A patch of methionine, leucine and isoleucine side chains bordered by polar groups poses a particular problem: a binder has to cover the greasy surface without stranding nearby charges and backbone groups away from water. Here the patch belongs to an HPr domain-containing protein from Candidatus Faecivivens.

The target, possibly one domain of that protein: MKKVQILLQDMKRAQQLADFLTPIPGDFFLVSGSSVANAKSLIGILALKMGEPVELRIVGCSKEDEEKVLDKLRDGFLL

The starting design, an 88-residue helical minibinder: DPPEAKEPRRKLKKAADAAKQFLIDNADATDEILRTGKATPKLRRQLKGHLAKLEKDLSAYEKVGDDKEMLRYGRDAVKVFRNLLELS

This is the structural model for those sequences.
Amino acid sequence: MKKVQILLQDMKRAQQLADFLTPIPGDFFLVSGSSVANAKSLIGILALKMGEPVELRIVGCSKEDEEKVLDKLRDGFLL
Amino acid sequence: DPPEAKEPRRKLKKAADAAKQFLIDNADATDEILRTGKATPKLRRQLKGHLAKLEKDLSAYEKVGDDKEMLRYGRDAVKVFRNLLELS
Repeated sequence: MKKVQILLQDMKRAQQLADFLTPIPGDFFLVSGSSVANAKSLIGILALKMGEPVELRIVGCSKEDEEKVLDKLRDGFLL
Repeated sequence: DPPEAKEPRRKLKKAADAAKQFLIDNADATDEILRTGKATPKLRRQLKGHLAKLEKDLSAYEKVGDDKEMLRYGRDAVKVFRNLLELS
């Protein structure tokens, strides 16, 4: 399981993340305190407290796909 | 889900999908609420309309449905719209 801290400051960022992750096989979770959301679900992401750092957890993803996700996150999602 | 949940599930999914699409179609205005707490009276009315329908359809589904993922989707949609109205 890979873990990375990200910041989703607005609705457009949340949508970009959900759209990017949707076609990628694997389980992707956003964790904020005790709250957990499916990172492929825009509504689930928006139900978390926006404007605060959240932890993306990557489960059951190929190593190649995991690296693609991490590369995308470096383009404007990392703290 | 039992058979009596079929129609309530369909209605809740339709309302939640419509609410999601509304936020996508109005992304700039949604972000303005999140950033500044400002919304036009028209936007607030639209948010209230979606919330009222979500709450009604969620309540109906909760009485008969047991699909945890559908319940979460509906509950999250309600939470998002309540938060936007509280901020604005």

All structures and binding effects here come from calculation, and none has been measured.

Initially, the binder's first two helices gather around target Met11, Leu42 and Ile43, while its fourth lies across Ile43, Gly44, Leu46 and Ala47. Each candidate is made from, and compared with, the incumbent, the best design so far. Swaps are always in the binder.

## Candidate 1

Aspartate 28 to arginine is paired with tyrosine 73 to methionine. The aspartate grazes target Lys12, and the tyrosine rests on Ile43. Predicted binding is reduced. Binder Arg28 finds no steady partner and Met73 hardly reaches target Ile43, so losing the ring may matter, though the two effects cannot be separated.

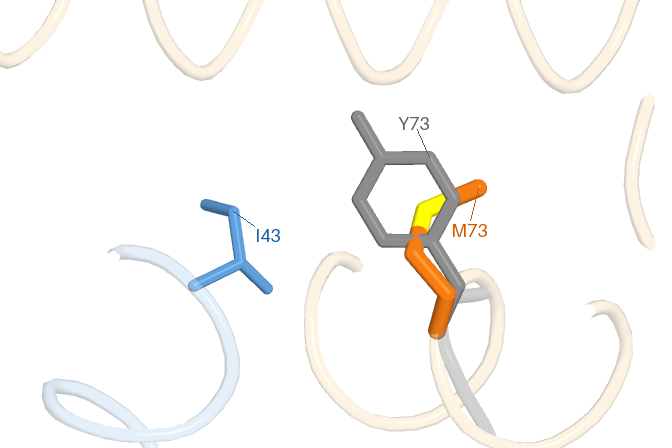
Tyrosine 73 to methionine beside target Ile43, with the old side chain gray, the new one orange and the target blue. Here and below, any dashes link polar atoms that lie close in one sampled model; the text goes by what most predictions agree on, which may be fewer bonds.

## Candidate 2

Lysine 79 to arginine and valine 80 to isoleucine alter neighbors that both touch target Ala47, the valine also meeting Leu46. The calculation strongly disfavors the pair. It cannot place the binder reliably, perhaps because larger side chains crowd this close approach of helices.

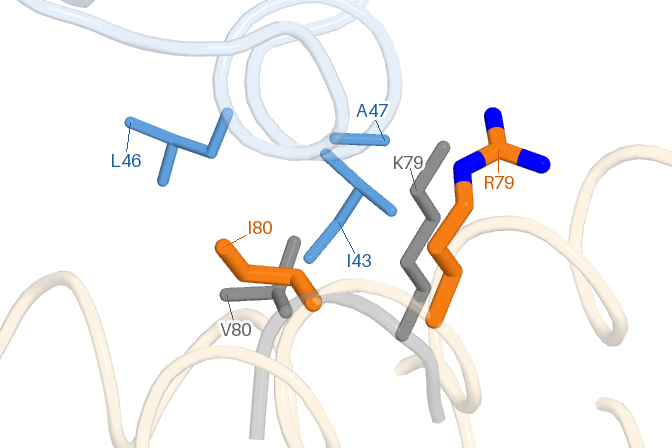
Lysine 79 to arginine and valine 80 to isoleucine, with target Ile43, Leu46 and Ala47.

## Candidate 3

Next come isoleucine 24 to leucine and alanine 27 to lysine. Both originals contact target Met11, and the isoleucine also touches Leu42. Computed binding goes down. Those contacts survive and binder Leu24 adds target Gln15, so the contacts do not explain the loss.

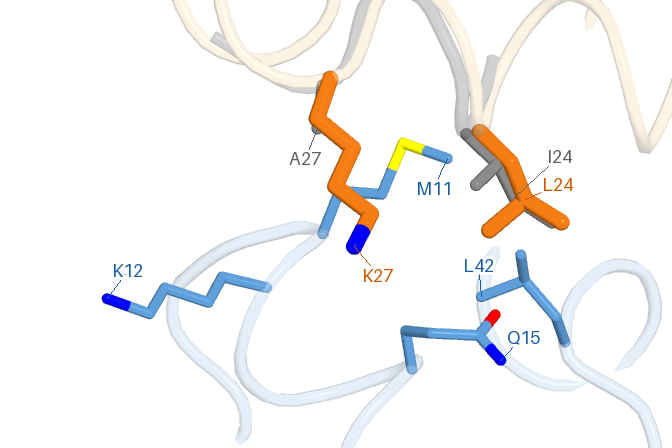
Isoleucine 24 to leucine and alanine 27 to lysine, with target Met11, Lys12, Gln15 and Leu42.

## Candidate 4

Aspartate 31 to asparagine neutralizes a second-helix residue that lies against target Met11 and the like-charged Asp10, and hydrogen-bonds to the Met11 backbone. This candidate is predicted to bind much more weakly. The amide keeps the hydrogen bond but stops packing against Met11, which may outweigh any relief of repulsion.

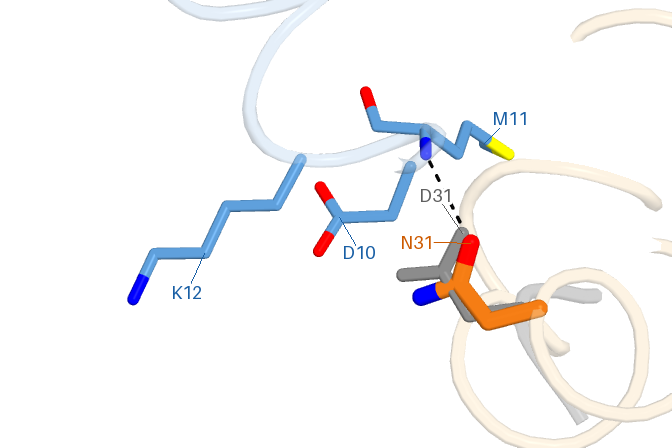
Aspartate 31 to asparagine, with target Asp10, Met11 and Lys12.

## Candidate 5

Leucine 34 to tryptophan enlarges a second-helix residue that has no steady target contact. The swap is predicted to boost binding, and this design becomes the incumbent. The indole reaches target Met11, Leu46 and Met50, probably burying nonpolar surface that leucine is too short to cover.

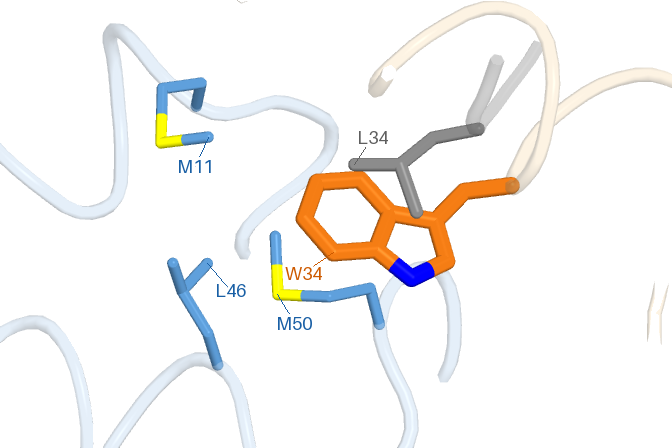
Leucine 34 to tryptophan, with target Met11, Leu46 and Met50.

## Candidate 6

Aspartate 31 to asparagine returns, now alongside binder Trp34. Here the aspartate touches target Asp10 and bonds to the Met11 backbone. Predicted binding is essentially unchanged, and the incumbent stays. Asparagine preserves both contacts, and the tryptophan also meets Asp10. Plausibly, with the indole covering Met11, less depends on position 31 than in candidate 4.

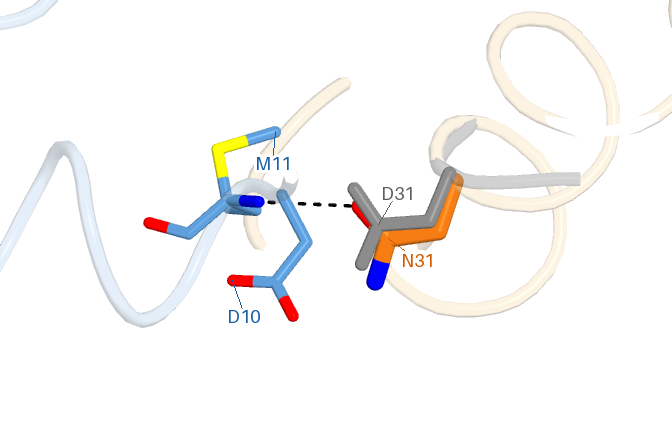
Aspartate 31 to asparagine, with target Asp10 and Met11.

## Candidate 7

Tyrosine 73 to isoleucine replaces the fourth-helix ring lying on target Ile43. The swap is disfavored by the calculation. Like methionine earlier, isoleucine only brushes Ile43, suggesting that hydrophobicity is insufficient without the ring's reach and broad face.

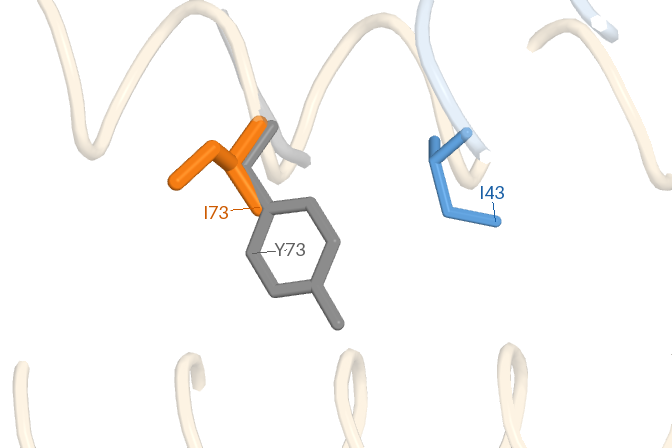
Tyrosine 73 to isoleucine, with target Ile43.

## Candidate 8

Leucine 23 to isoleucine reshapes a first-helix residue in glancing contact with target Met11, Ile43 and Leu46. Computed binding goes down. The new side chain settles against Met11 alone. Branching nearer the backbone may suit the helix less well, or sacrifice useful peripheral contacts.

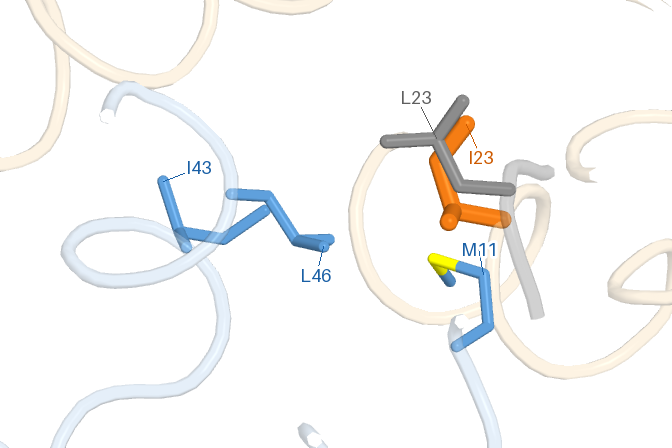
Leucine 23 to isoleucine, with target Met11, Ile43 and Leu46.

## Candidate 9

Lysine 14 to glutamate reverses a first-helix charge that has no steady target partner. Computed binding holds about level, and the swap is not kept. Glutamate likewise stays clear of the target, which probably explains the indifference.

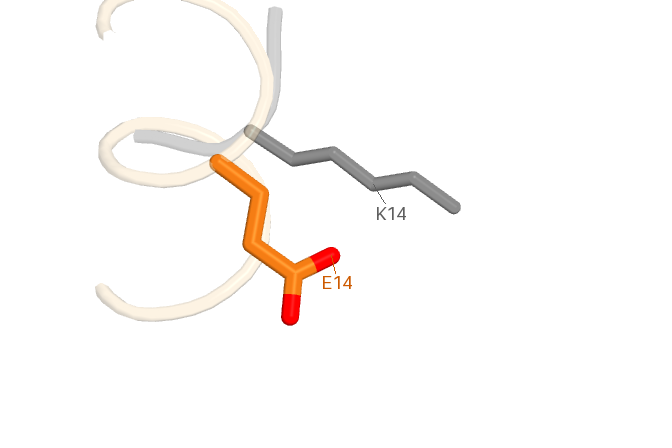
Lysine 14 to glutamate, with no target residue near enough to draw.

## Candidate 10

Aspartate 31 to valine and arginine 72 to tyrosine replace residues that hydrogen-bond to the target backbone, at Met11 and Val36 respectively. Predicted binding is greatly reduced, and no dependable arrangement of the complex emerges. Valine's side chain cannot hydrogen-bond and tyrosine is a poor mimic of arginine, so both anchors may be lost.

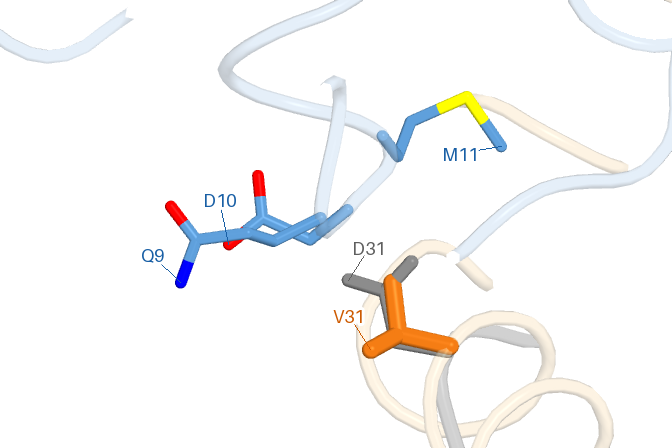
Aspartate 31 to valine, laid onto the incumbent's pose beside target Gln9, Asp10 and Met11.

## Candidate 11

Lysine 20 to glutamate comes with arginine 45 to lysine. The original lysine leans on target Ile43, while the third-helix arginine makes no lasting contact. The calculation shows no real preference, so the incumbent stands. Binder Glu20 touches target Leu42 and Ile43, and position 45 remains unengaged.

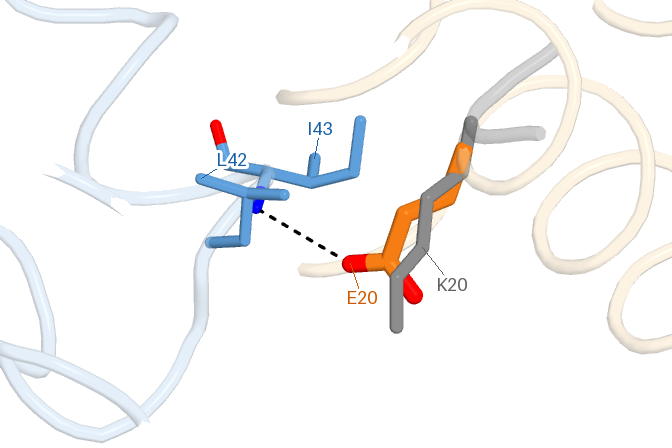
Lysine 20 to glutamate, with target Leu42 and Ile43.

## Candidate 12

Lysine 20 to glutamate now appears alone, changing only that neighbor of target Ile43. Again predicted binding is about the same, and lysine stays. The glutamate contacts target Leu42 and Ile43 and hydrogen-bonds to the Ile43 backbone. That bond may merely repay the cost of stripping water from a carboxylate.

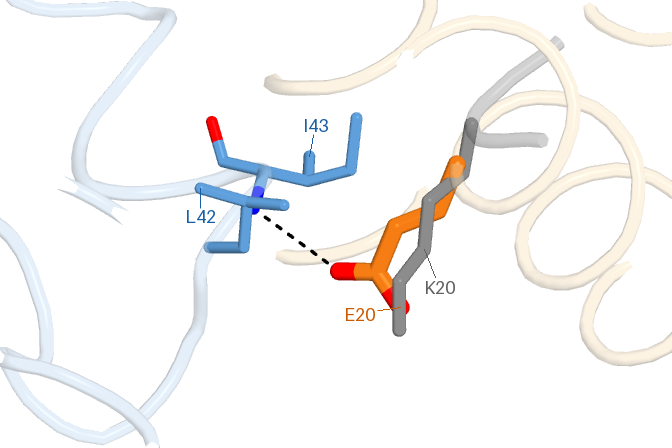
Lysine 20 to glutamate as a single swap, beside target Leu42 and Ile43.

## Candidate 13

Leucine 23 to asparagine accompanies aspartate 31 to glutamine. The leucine skims target Met11, Ile43 and Leu46, and the aspartate bonds to the Met11 backbone. Together the swaps are predicted to diminish binding sharply, leaving the binder's placement uncertain. A polar amide in greasy surroundings could be responsible, as could excess length at position 31.

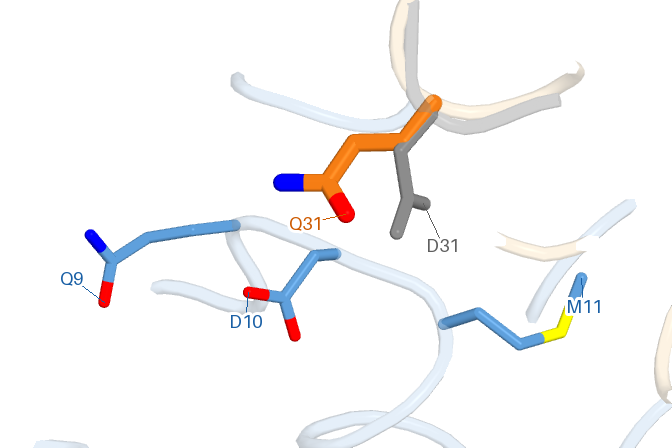
Aspartate 31 to glutamine, overlaid on the incumbent's pose near target Gln9, Asp10 and Met11.

## Candidate 14

Aspartate 76 to arginine and valine 80 to alanine both fall on the fourth helix. The aspartate lies over target Ile43, Gly44 and Ala47, the valine over Leu46 and Ala47. Computed binding drops steeply. With no trustworthy pose, one can only suspect that arginine is too bulky or that alanine leaves a gap.

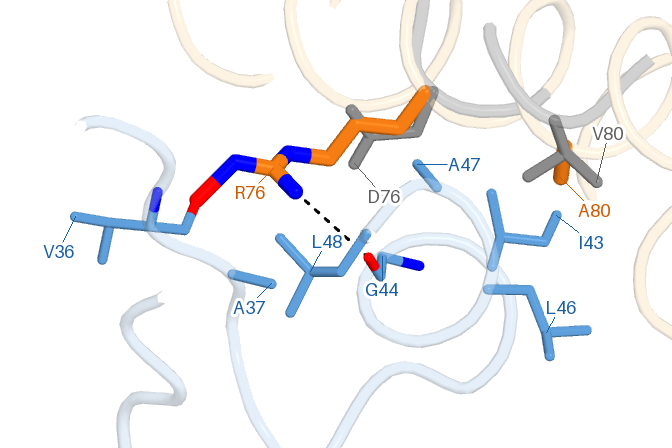
Aspartate 76 to arginine and valine 80 to alanine, with target residues including Ile43, Gly44, Leu46 and Ala47.

## Candidate 15

Aspartate 1 to asparagine and glutamate 4 to lysine change the binder's amino-terminal end, where neither residue steadily touches the target. The pair is favored by the calculation and joins Trp34 in the new incumbent. Neither replacement engages the target, so contacts offer no explanation. The more positive overall charge might contribute.

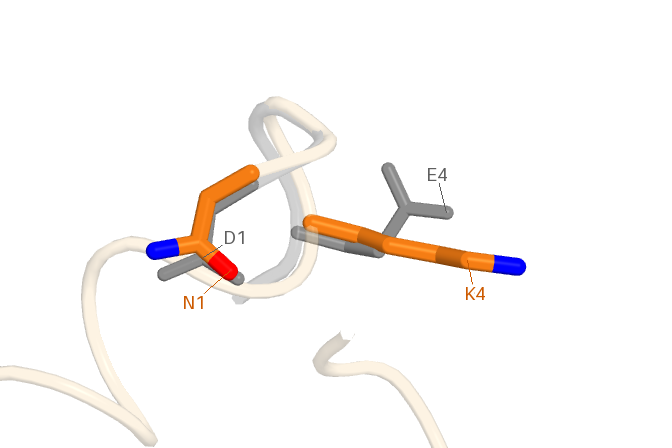
Aspartate 1 to asparagine and glutamate 4 to lysine, with no target residue close enough to show.

## Candidate 16

Aspartate 31 to glycine and arginine 72 to lysine revisit the residues bonded to the backbone of target Met11 and Val36. The design is predicted to bind far more weakly. Both bonds disappear, and binder Thr30 leaves target Met11. A new salt bridge from binder Asp28 to target Lys12 apparently cannot compensate.

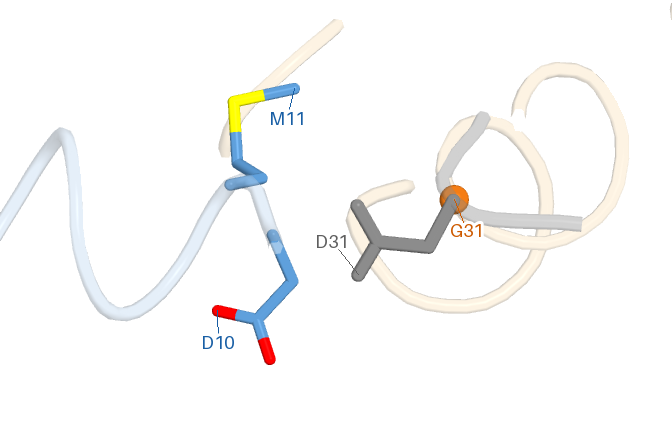
Aspartate 31 to glycine, with target Asp10 and Met11.

## Candidate 17

Alanine 77 to glycine is combined with valine 80 to glutamate. The alanine just reaches target Ile43, and the valine sits against Leu46 and Ala47. This combination is heavily disfavored by the calculation, which finds no convincing way to dock it. Glycine may loosen the helix, while glutamate would press a charge against hydrocarbon.

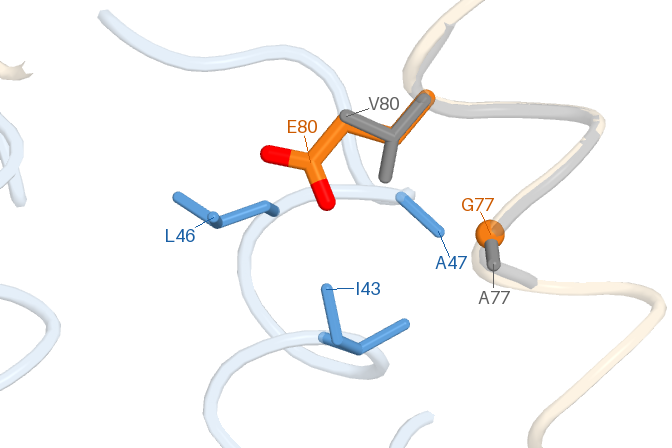
Alanine 77 to glycine and valine 80 to glutamate, laid onto the incumbent's pose by target Ile43, Leu46 and Ala47.

## Candidate 18

Valine 80 to threonine exchanges a methyl for a hydroxyl in the side chain touching target Leu46 and Ala47. Predicted binding falls a long way. Threonine contacts target Ile43 and Leu46 and hydrogen-bonds to the backbone of Ile43 and Ala47, but packing against Ala47 is lost, as is binder Lys20's contact with Ile43. Since the shape hardly changes, burying a polar group is the likely cost.

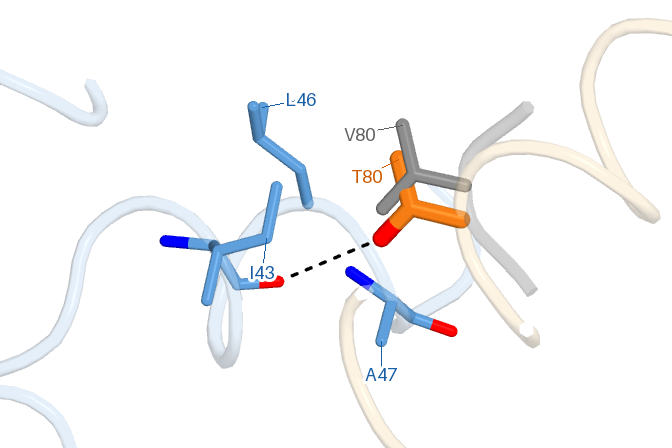
Valine 80 to threonine, with target Ile43, Leu46 and Ala47.

## Candidate 19

Alanine 27 to tyrosine and threonine 30 to tryptophan enlarge two second-helix residues that flank target Met11. Computed binding goes down sharply. Both rings still touch Met11, and the tyrosine hydrogen-bonds to target Gln15. The contacts leave the loss unexplained, although crowding is plausible.

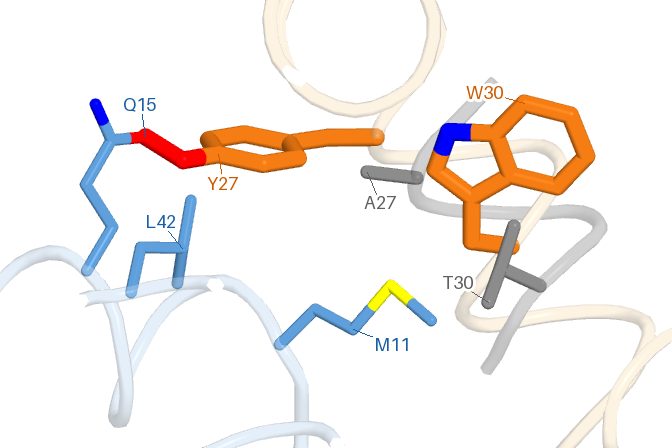
Alanine 27 to tyrosine and threonine 30 to tryptophan, with target Met11, Gln15 and Leu42.

## The final design

The best design overall is candidate 15, which is predicted to bind more tightly than the start. It carries aspartate 1 to asparagine, glutamate 4 to lysine and leucine 34 to tryptophan.

Its sequence: NPPKAKEPRRKLKKAADAAKQFLIDNADATDEIWRTGKATPKLRRQLKGHLAKLEKDLSAYEKVGDDKEMLRYGRDAVKVFRNLLELS

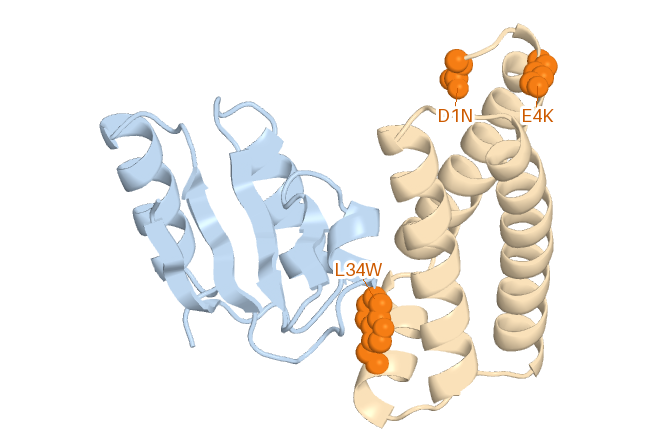
The final complex, with the target pale blue, the binder pale orange and the side chains that differ from the start as orange spheres.

## What this target wants

The predictions favor close nonpolar coverage of target Met11 and the helical stretch from Leu42 to Ala47. On the binder, that means tryptophan at 34, tyrosine's ring at 73, leucine at 23 and a compact, nonpolar valine at 80. They also favor keeping binder Asp31 and Arg72, which bond to the target backbone, though asparagine serves at 31 once Trp34 is present. Binder Ile24, Ala27, Thr30, Asp76 and Lys79 look worth retaining, on the evidence of paired swaps only, while position 20 accepts either lysine or glutamate.

The calculations argue against polarity at 80, bulky rings at 27 and 30 together, and giving up both backbone anchors. An added hydrogen bond or salt bridge does not ensure better predicted binding. The one gain traceable to a contact comes from reaching further across the target's hydrophobic surface.